Biochemist: The target is low specificity L-threonine aldolase from Pseudomonadota, and the binder is an 80-residue minibinder.
Target sequence: MKVGDVHSTQPSCASITQATEEGGVYTLAEIEALGDICKASSIKLHMDGSRIANALVSLGCSPAEMTWKAGVDALSFGATKNGVFAAEAIVLFDASLAPEMGYRRKRAGHLFSKMRFLSAQIDAYLTDDLWLRNARQANDAAQRLSQGLAGLGNVEVLGATGANIVFCRLPSMAIQSLLQAGFGFYHDRWEQNVVRFVTSFSTTLEDLDNLLAHVTHAVAARQSCNQ
Starting binder sequence: SPSDEAFEKYAEEVLEEIGDNIEELEGLLSVLRASKRLNEVFGAPAVVMRFDGVPLLPLSEERVNKFMAIAEERLKEAKS

Structure prediction before any mutation:
Amino acid sequence: MKVGDVHSTQPSCASITQATEEGGVYTLAEIEALGDICKASSIKLHMDGSRIANALVSLGCSPAEMTWKAGVDALSFGATKNGVFAAEAIVLFDASLAPEMGYRRKRAGHLFSKMRFLSAQIDAYLTDDLWLRNARQANDAAQRLSQGLAGLGNVEVLGATGANIVFCRLPSMAIQSLLQAGFGFYHDRWEQNVVRFVTSFSTTLEDLDNLLAHVTHAVAARQSCNQ
Amino acid sequence: SPSDEAFEKYAEEVLEEIGDNIEELEGLLSVLRASKRLNEVFGAPAVVMRFDGVPLLPLSEERVNKFMAIAEERLKEAKS
Repeated sequence: MKVGDVHSTQPSCASITQATEEGGVYTLAEIEALGDICKASSIKLHMDGSRIANALVSLGCSPAEMTWKAGVDALSFGATKNGVFAAEAIVLFDASLAPEMGYRRKRAGHLFSKMRFLSAQIDAYLTDDLWLRNARQANDAAQRLSQGLAGLGNVEVLGATGANIVFCRLPSMAIQSLLQAGFGFYHDRWEQNVVRFVTSFSTTLEDLDNLLAHVTHAVAARQSCNQ
Repeated sequence: SPSDEAFEKYAEEVLEEIGDNIEELEGLLSVLRASKRLNEVFGAPAVVMRFDGVPLLPLSEERVNKFMAIAEERLKEAKS
């Protein structure tokens, strides 16, 4: 199952999300193909990169290879989903997308003092690959969870786990067991018994083992009851 | 793409508007450091910091360093 889509946000702009909300990752070849189509049609390509760090780790490529070298003209760069407080920026690889300099010049003096702490957070996030280390931890946790779930009866892992998101179908009793144990996740939002687990840099092996134990016991208990 | 001379003129005009305002100079340096980090990470000059629709246009690494050096000197003078 390939999830994620291309949106036209303005008459001359198309947009993709990387990694997707479904945990998929566009390959470099797919992004390049979209970039080529956009250039041929005089359409700019935007990337919603709220989960870009997870996609970078998944593909093992450079930020340049995933973005402007593949034909991305603008990137929404956010850090809130990867362990950093309230930081978001728009990165323009095509300078023609920038607003007129005259207007911006007159307002610049008031902008800089207000942005001091935000810009410091972005700098810290990117220093020593913190953003990639956090994303690697989250992706590794998702792979471990996906593999553990795939080994259980009456559990269906949906699609490939390319980033830090795992979709699966669980029996209702397993969902109730997890909720009663205090786990937070979306359930039954897309289809009955479909759940989404999202891992983060703070997801521990103990968290995963506890989650998997609850699902295992719920499945085993149901088998026992049915005789 | 805009010429290097256009970006230098922009930088000089920003510094003229800020004058000796210490908080603005410190904010400018913080934004430039983040811009330099982003340029290093992405390998291209393209940085926009947004809260009210006012972007900072991208500068080459050489120009970011030059702009930072001028702002740092201005900050030292403003604090003396």

Structural biologist: Every structure and binding outcome we discuss is computed; none has been measured.

Biochemist: The first round puts V48Y in strand 1 of the binder. Is this substitution expected to be affinity-enhancing or affinity-reducing?

Structural biologist: Expected to be neither, so the starting design remains the parent sequence. Val48 rests on the target's Leu92. Tyr48 makes only slight contact with the target's Ile90 and Val91, so the larger aromatic ring probably finds little extra surface to cover.

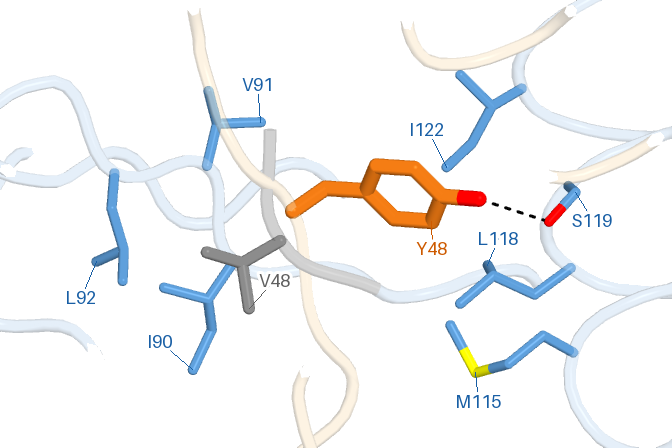
Close-up of V48Y, old side chain gray, new one orange and target residues blue, including Ile90, Val91 and Leu92. In every panel, a dashed line is a polar contact in that particular model; the discussion ignores those that don't recur across predictions.

Biochemist: Next is R37K, in helix 2. Does the variant bind the target less well than the parent sequence?

Structural biologist: No, just as well by prediction, and the parent is unchanged. Arg37 forms a salt bridge with the target's Asp123, hydrogen-bonds to its Thr127 and lies against its Leu126. Lys37 keeps all three interactions, presumably because it is also long and positively charged.

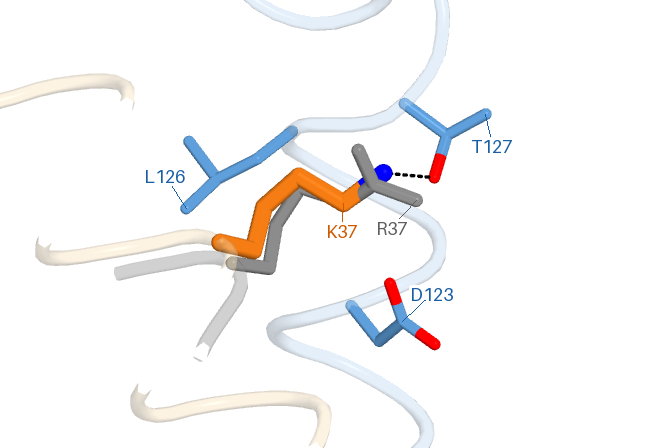
Close-up of R37K with the target's Asp123, Leu126 and Thr127.

Biochemist: Claim: with Y10T, in helix 1, the variant and the parent sequence bind the target about equally. True or false?

Structural biologist: True, about equally in the model, and the parent stays. Tyr10 sits against the target's Met101 and Arg105, while the much smaller Thr10 has no lasting target contact. That the loss costs nothing visible suggests the tyrosine contributes little here.

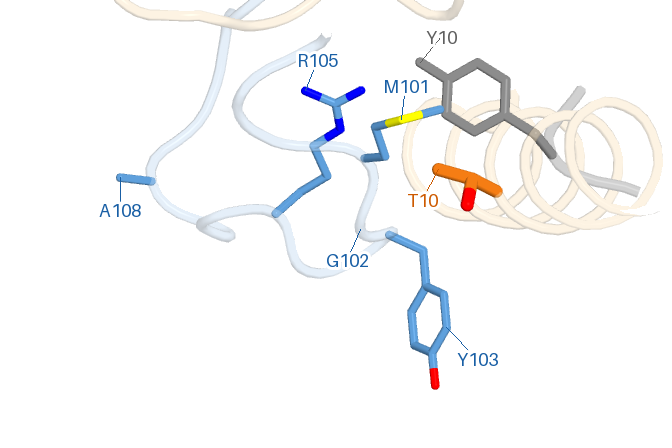
Close-up of Y10T with target residues including Met101, Tyr103 and Arg105.

Biochemist: V54H falls in the loop after strand 1. Can it be regarded as beneficial for engagement of the target?

Structural biologist: No, it is predicted to be inconsequential, and the parent carries on. Val54 touches the target's Leu111; His54 keeps that contact and adds the target's Met115. Elsewhere, the salt bridge from the binder's Glu13 to the target's Arg105 disappears, which may offset the gain.

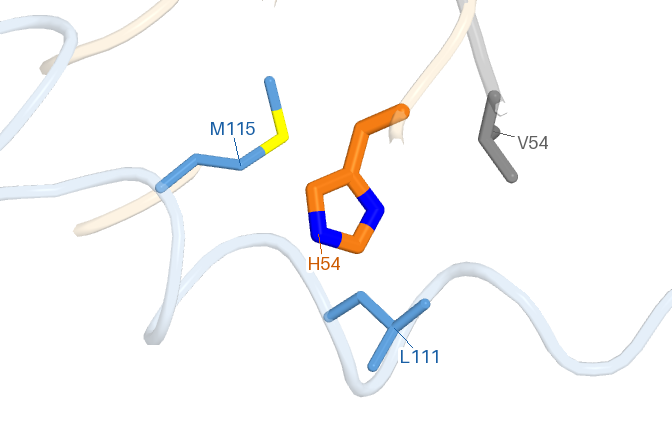
Close-up of V54H, the old binder laid onto the new pose, with the target's Leu111 and Met115.

Biochemist: Back to helix 2 for R37Q. Is it expected to be affinity-enhancing or affinity-reducing?

Structural biologist: Neither, according to the predictions, so the parent is retained. Gln37 has no charge and gives up the salt bridge, but it hydrogen-bonds to the target's Asp123 and Thr127 and still touches Leu126. Taken with R37K, this suggests that a long polar side chain is enough here.

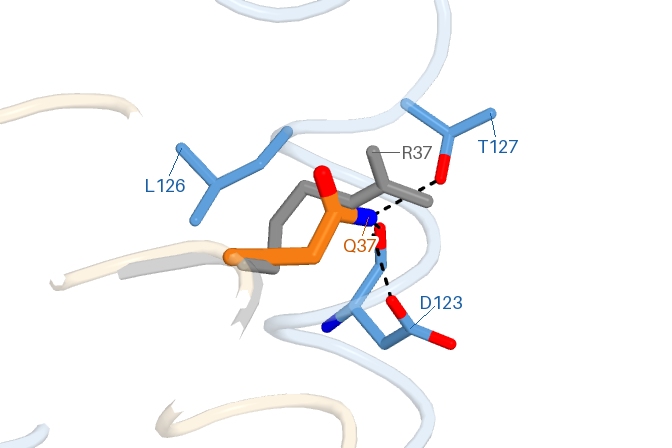
Close-up of R37Q with the target's Asp123, Leu126 and Thr127.

Biochemist: This round pairs L28R, in helix 2, with D52N, in a loop. Does the variant bind less well than the parent sequence?

Structural biologist: No, the model puts it level, and the parent doesn't change. Arg28 still lies against the target's Phe112, as Leu28 does. Asp52 has only a glancing contact with the target's Arg107, whereas Asn52 hydrogen-bonds to the backbone of the target's Ala86 and Glu88. The contacts don't explain why those additions bring no predicted gain.

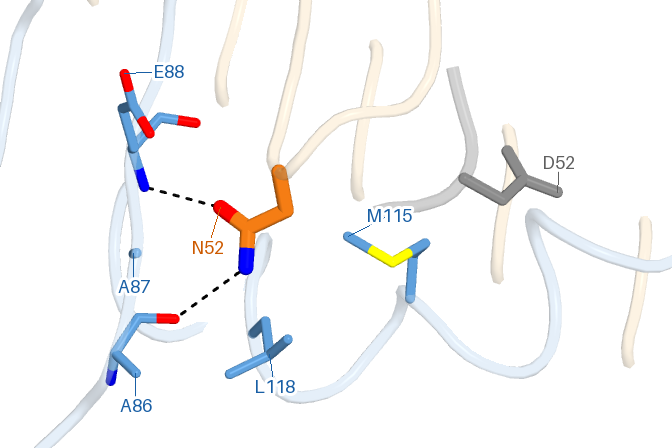
Close-up of D52N, the old binder laid onto the new pose, with target residues including Ala86, Glu88 and Met115.

Biochemist: E24N, in helix 2, comes with A44V, in the loop that follows. True or false: the variant and the parent sequence bind about equally?

Structural biologist: True, as far as the model can tell, and the parent stays put. Glu24 hydrogen-bonds to the target's Ser113, both side chain and backbone. Asn24 keeps those bonds and adds one to the backbone of Gly109. Val44 stays on the target's Trp68 and reaches Phe93. Asparagine is also polar, which probably lets it stand in for glutamate.

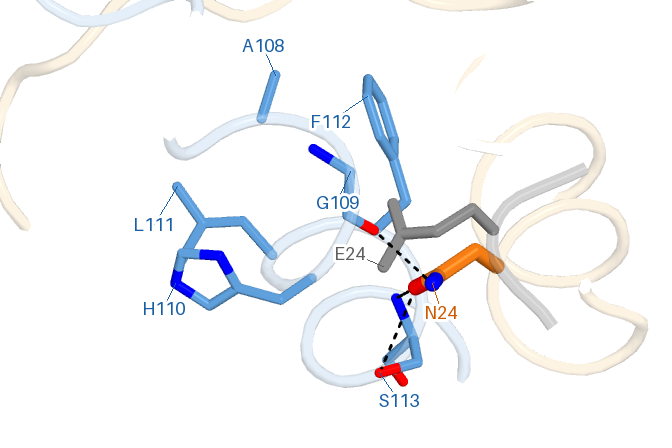
Close-up of E24N with target residues including Gly109, His110 and Ser113.

Biochemist: Now V14M, in helix 1, plus V47W, in strand 1. Can the pair be regarded as beneficial for engagement of the target?

Structural biologist: No, it is inconsequential by prediction, and the parent is kept. Met14 holds the same target residue as Val14, Phe112. Position 47 has only marginal contact with the target either way, so the bulk of tryptophan is probably wasted there.

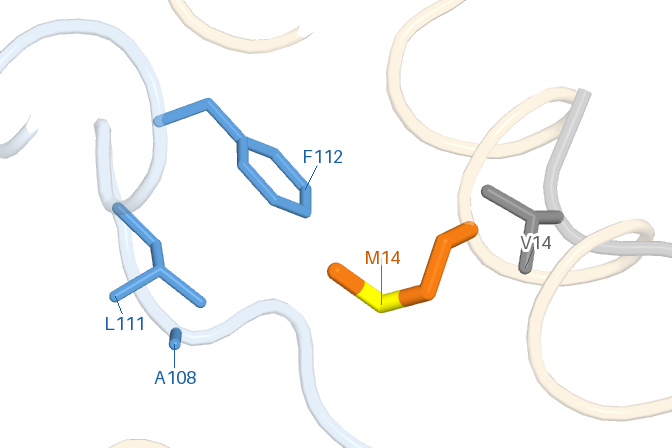
Close-up of V14M with the target's Ala108, Leu111 and Phe112.

Biochemist: I18L, in helix 1, is combined with F42L, near the end of helix 2. Affinity-enhancing or affinity-reducing?

Structural biologist: Neither is expected, and the parent remains. Leu18 keeps Ile18's contact with the target's Phe112. Phe42 fills a greasy pocket formed by the target's Pro63, Thr67, Leu75, Phe77 and Phe93. The smaller Leu42 touches only Val91 and Phe93 there, though its backbone still hydrogen-bonds to Trp68. The contacts alone would suggest a penalty, but none is predicted.

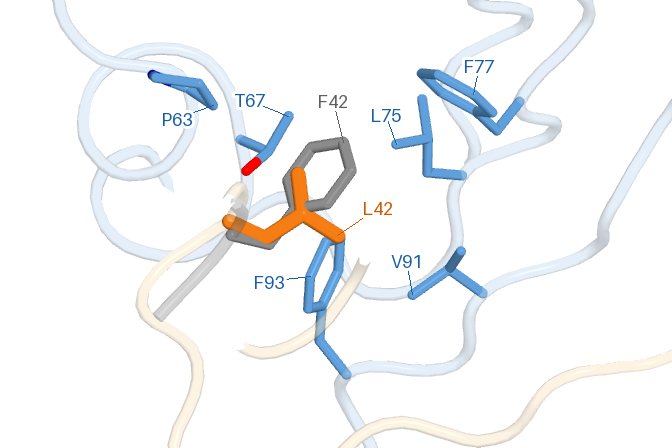
Close-up of F42L with target residues including Pro63, Leu75, Phe77 and Phe93.

Biochemist: Two helix 2 substitutions now, L28D and S30V. Does this variant bind less well than the parent sequence?

Structural biologist: Yes, less well by prediction, so the parent is not replaced. Asp28 nearly loses the target's Phe112. Ser30 hydrogen-bonds to the target's Ser119 and to the backbone of Arg116; Val30 makes neither bond and rests on Ser119 and Ala120 instead. A short acid against an aromatic ring and a lost polar group are both plausible causes, and this round can't separate them.

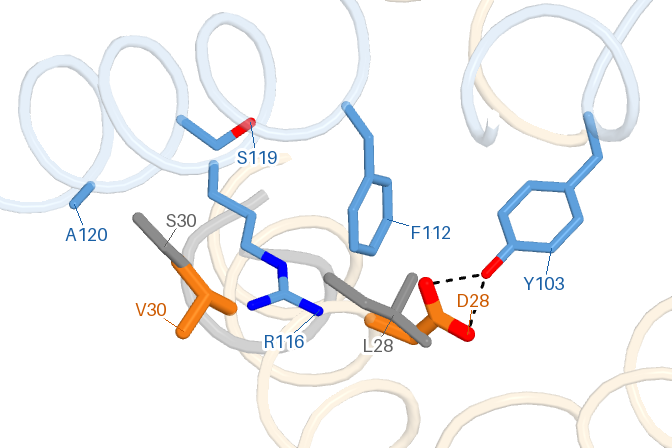
Close-up of L28D and S30V with target residues including Phe112, Arg116 and Ser119.

Biochemist: L56P, in a loop, is joined by E62K, in helix 3. Claim: the variant and the parent sequence bind about equally. True or false?

Structural biologist: True in the model, and the parent stands. Leu56 touches the target's Phe112, while Pro56 only grazes Met101 and Gly102. Position 62 has no steady target contact before or after. The contact at 56 is probably a minor one.

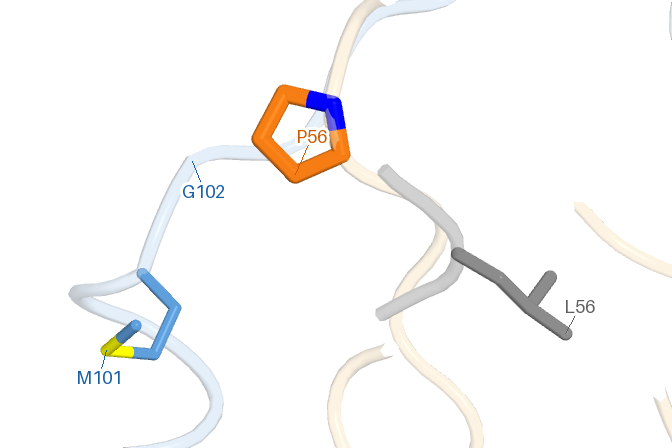
Close-up of L56P, the old binder laid onto the new pose, with the target's Met101 and Gly102.

Biochemist: G53W and V54Q change neighbouring loop residues. Can they be regarded as beneficial for engagement of the target?

Structural biologist: No, the prediction is inconsequential, with the parent unchanged. Trp53 gains the target's Met115, where Gly53 has only a slight contact with Arg104. Gln54 largely gives up Val54's contact with Leu111. One hydrophobic contact may simply be traded for another.

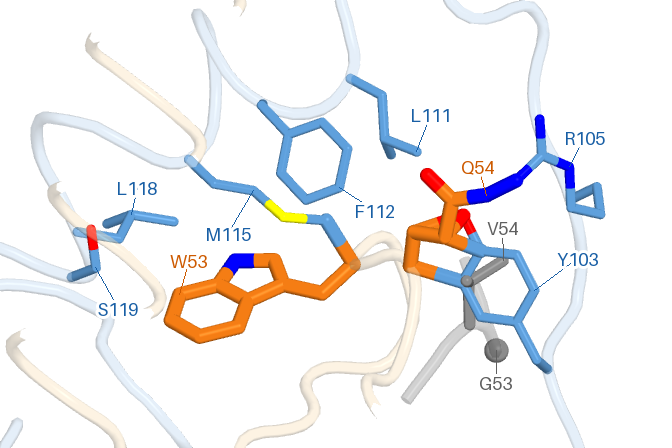
Close-up of G53W and V54Q with target residues including Leu111 and Met115.

Biochemist: A46Y, in strand 1, arrives with L57M, in the loop beyond. Is the pair expected to be affinity-enhancing or affinity-reducing?

Structural biologist: Expected to be enhancing, so this variant becomes the new parent sequence. Ala46 only brushes the target's strand. Tyr46 covers the target's Leu92 and Ala95, and its backbone pairs with that of Leu92. Met57 moves from the target's Met101 to Tyr103. The larger side chain at 46 is a likely contributor, but the two substitutions were not tested apart.

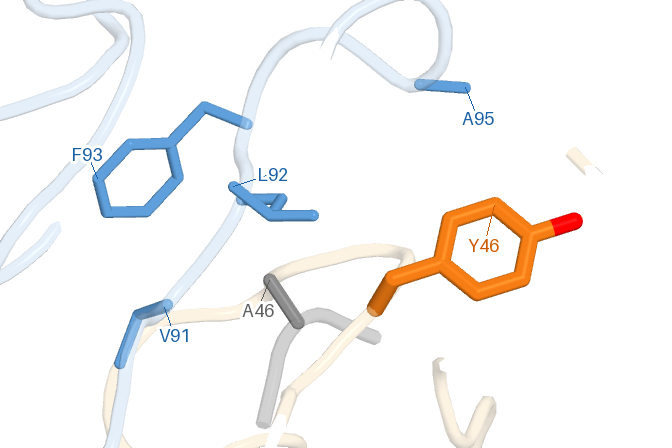
Close-up of A46Y with the target's Val91, Leu92, Phe93 and Ala95.

Biochemist: On that new parent, Y10L, in helix 1, is paired with P55E, in a loop. Does the variant bind less well?

Structural biologist: Yes, less well by prediction, and the parent holds. Leu10 keeps Tyr10's contact with the target's Tyr103. Pro55 also sits on Tyr103, but Glu55 has only faint contacts there and forms no salt bridge with the nearby Arg104. Hydrogen bonds from the binder's Ser30 to the target's backbone vanish too. P55E is the likelier culprit, though that is unproven.

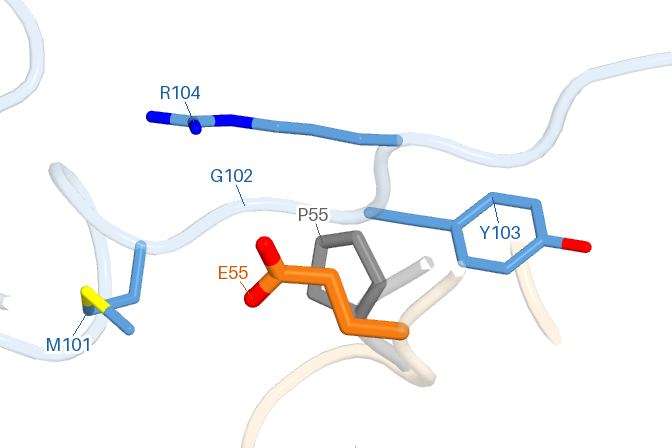
Close-up of P55E with the target's Met101, Gly102, Tyr103 and Arg104.

Biochemist: E26D, in helix 2, is tried with Y46T, in strand 1. True or false: the variant and the parent sequence bind about equally?

Structural biologist: False; the variant is predicted to bind worse, and the parent is kept. Glu26 forms a salt bridge with the target's Arg116, which the shorter Asp26 loses. Thr46 gives up the backbone pairing with Leu92 and touches Val91 and Phe93 instead. Either loss could matter, and the round doesn't say which dominates.

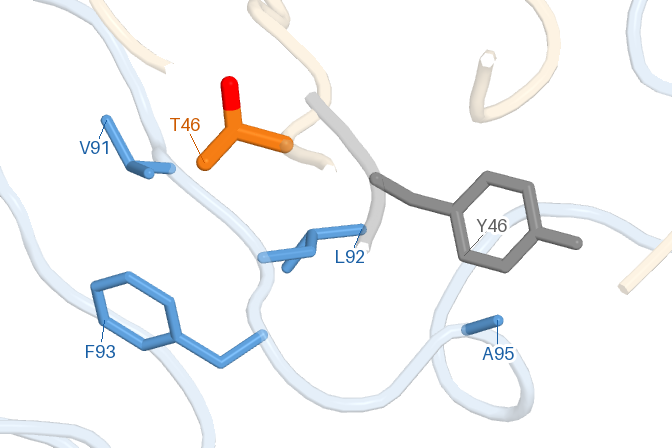
Close-up of Y46T with the target's Val91, Leu92, Phe93 and Ala95.

Biochemist: P45L is a single substitution at the start of strand 1. Can it be regarded as beneficial for engagement of the target?

Structural biologist: Yes, it is predicted to be beneficial, and it becomes the parent sequence. Pro45 touches the target's Leu92 and Phe93. Leu45 gains a backbone hydrogen bond with Leu92 and lies against Phe93, Asp94 and Ala95. Proline is poorly suited to backbone hydrogen bonding, which probably explains the difference.

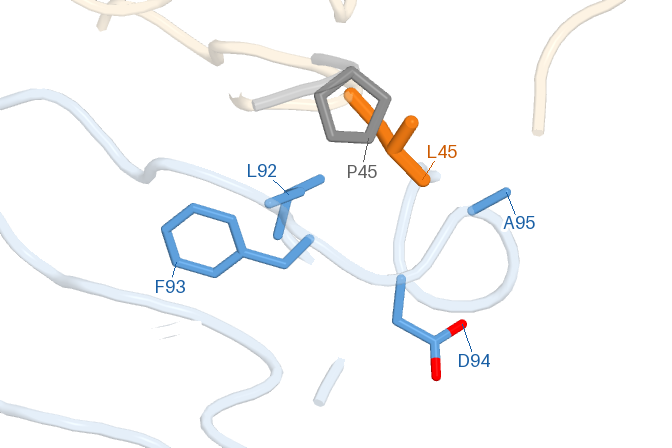
Close-up of P45L with the target's Leu92, Phe93, Asp94 and Ala95.

Biochemist: Which design is the overall best?

Structural biologist: The one carrying A46Y, L57M and P45L, predicted to bind far better than the start.
Final binder sequence: SPSDEAFEKYAEEVLEEIGDNIEELEGLLSVLRASKRLNEVFGALYVVMRFDGVPLMPLSEERVNKFMAIAEERLKEAKS

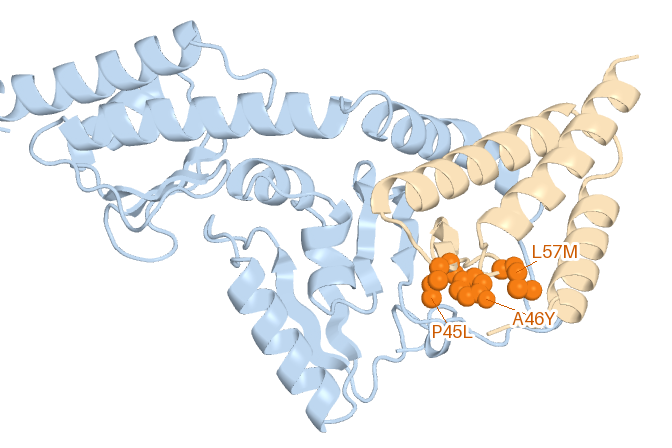
The whole final complex, target pale blue and binder pale orange, with the side chains that differ from the start as orange spheres.

Biochemist: So what does this target want from a binder?

Structural biologist: The predictions favor a strand that pairs with the target's edge around Leu92. Position 45 wants a hydrophobic residue that allows backbone pairing, so not proline. Position 46 seems to want a large aromatic rather than alanine or threonine, though both comparisons included a second substitution.

In helix 2, Phe42 fills the greasy pocket, yet leucine is tolerated. Position 37 needs a long polar side chain near Asp123; Arg, Lys and Gln all serve. Position 24 accepts Glu or Asn, both able to hydrogen-bond with Ser113. It looks prudent to keep Glu26 opposite Arg116 and Ser30 near Ser119, although neither was tested alone.

Around Phe112, position 28 tolerates Leu or Arg, but Asp is best avoided, as is Glu at 55; both cautions come from paired substitutions. Positions 10, 48 and 54 look forgiving, so added bulk at 48 or 54 is not expected to help by itself.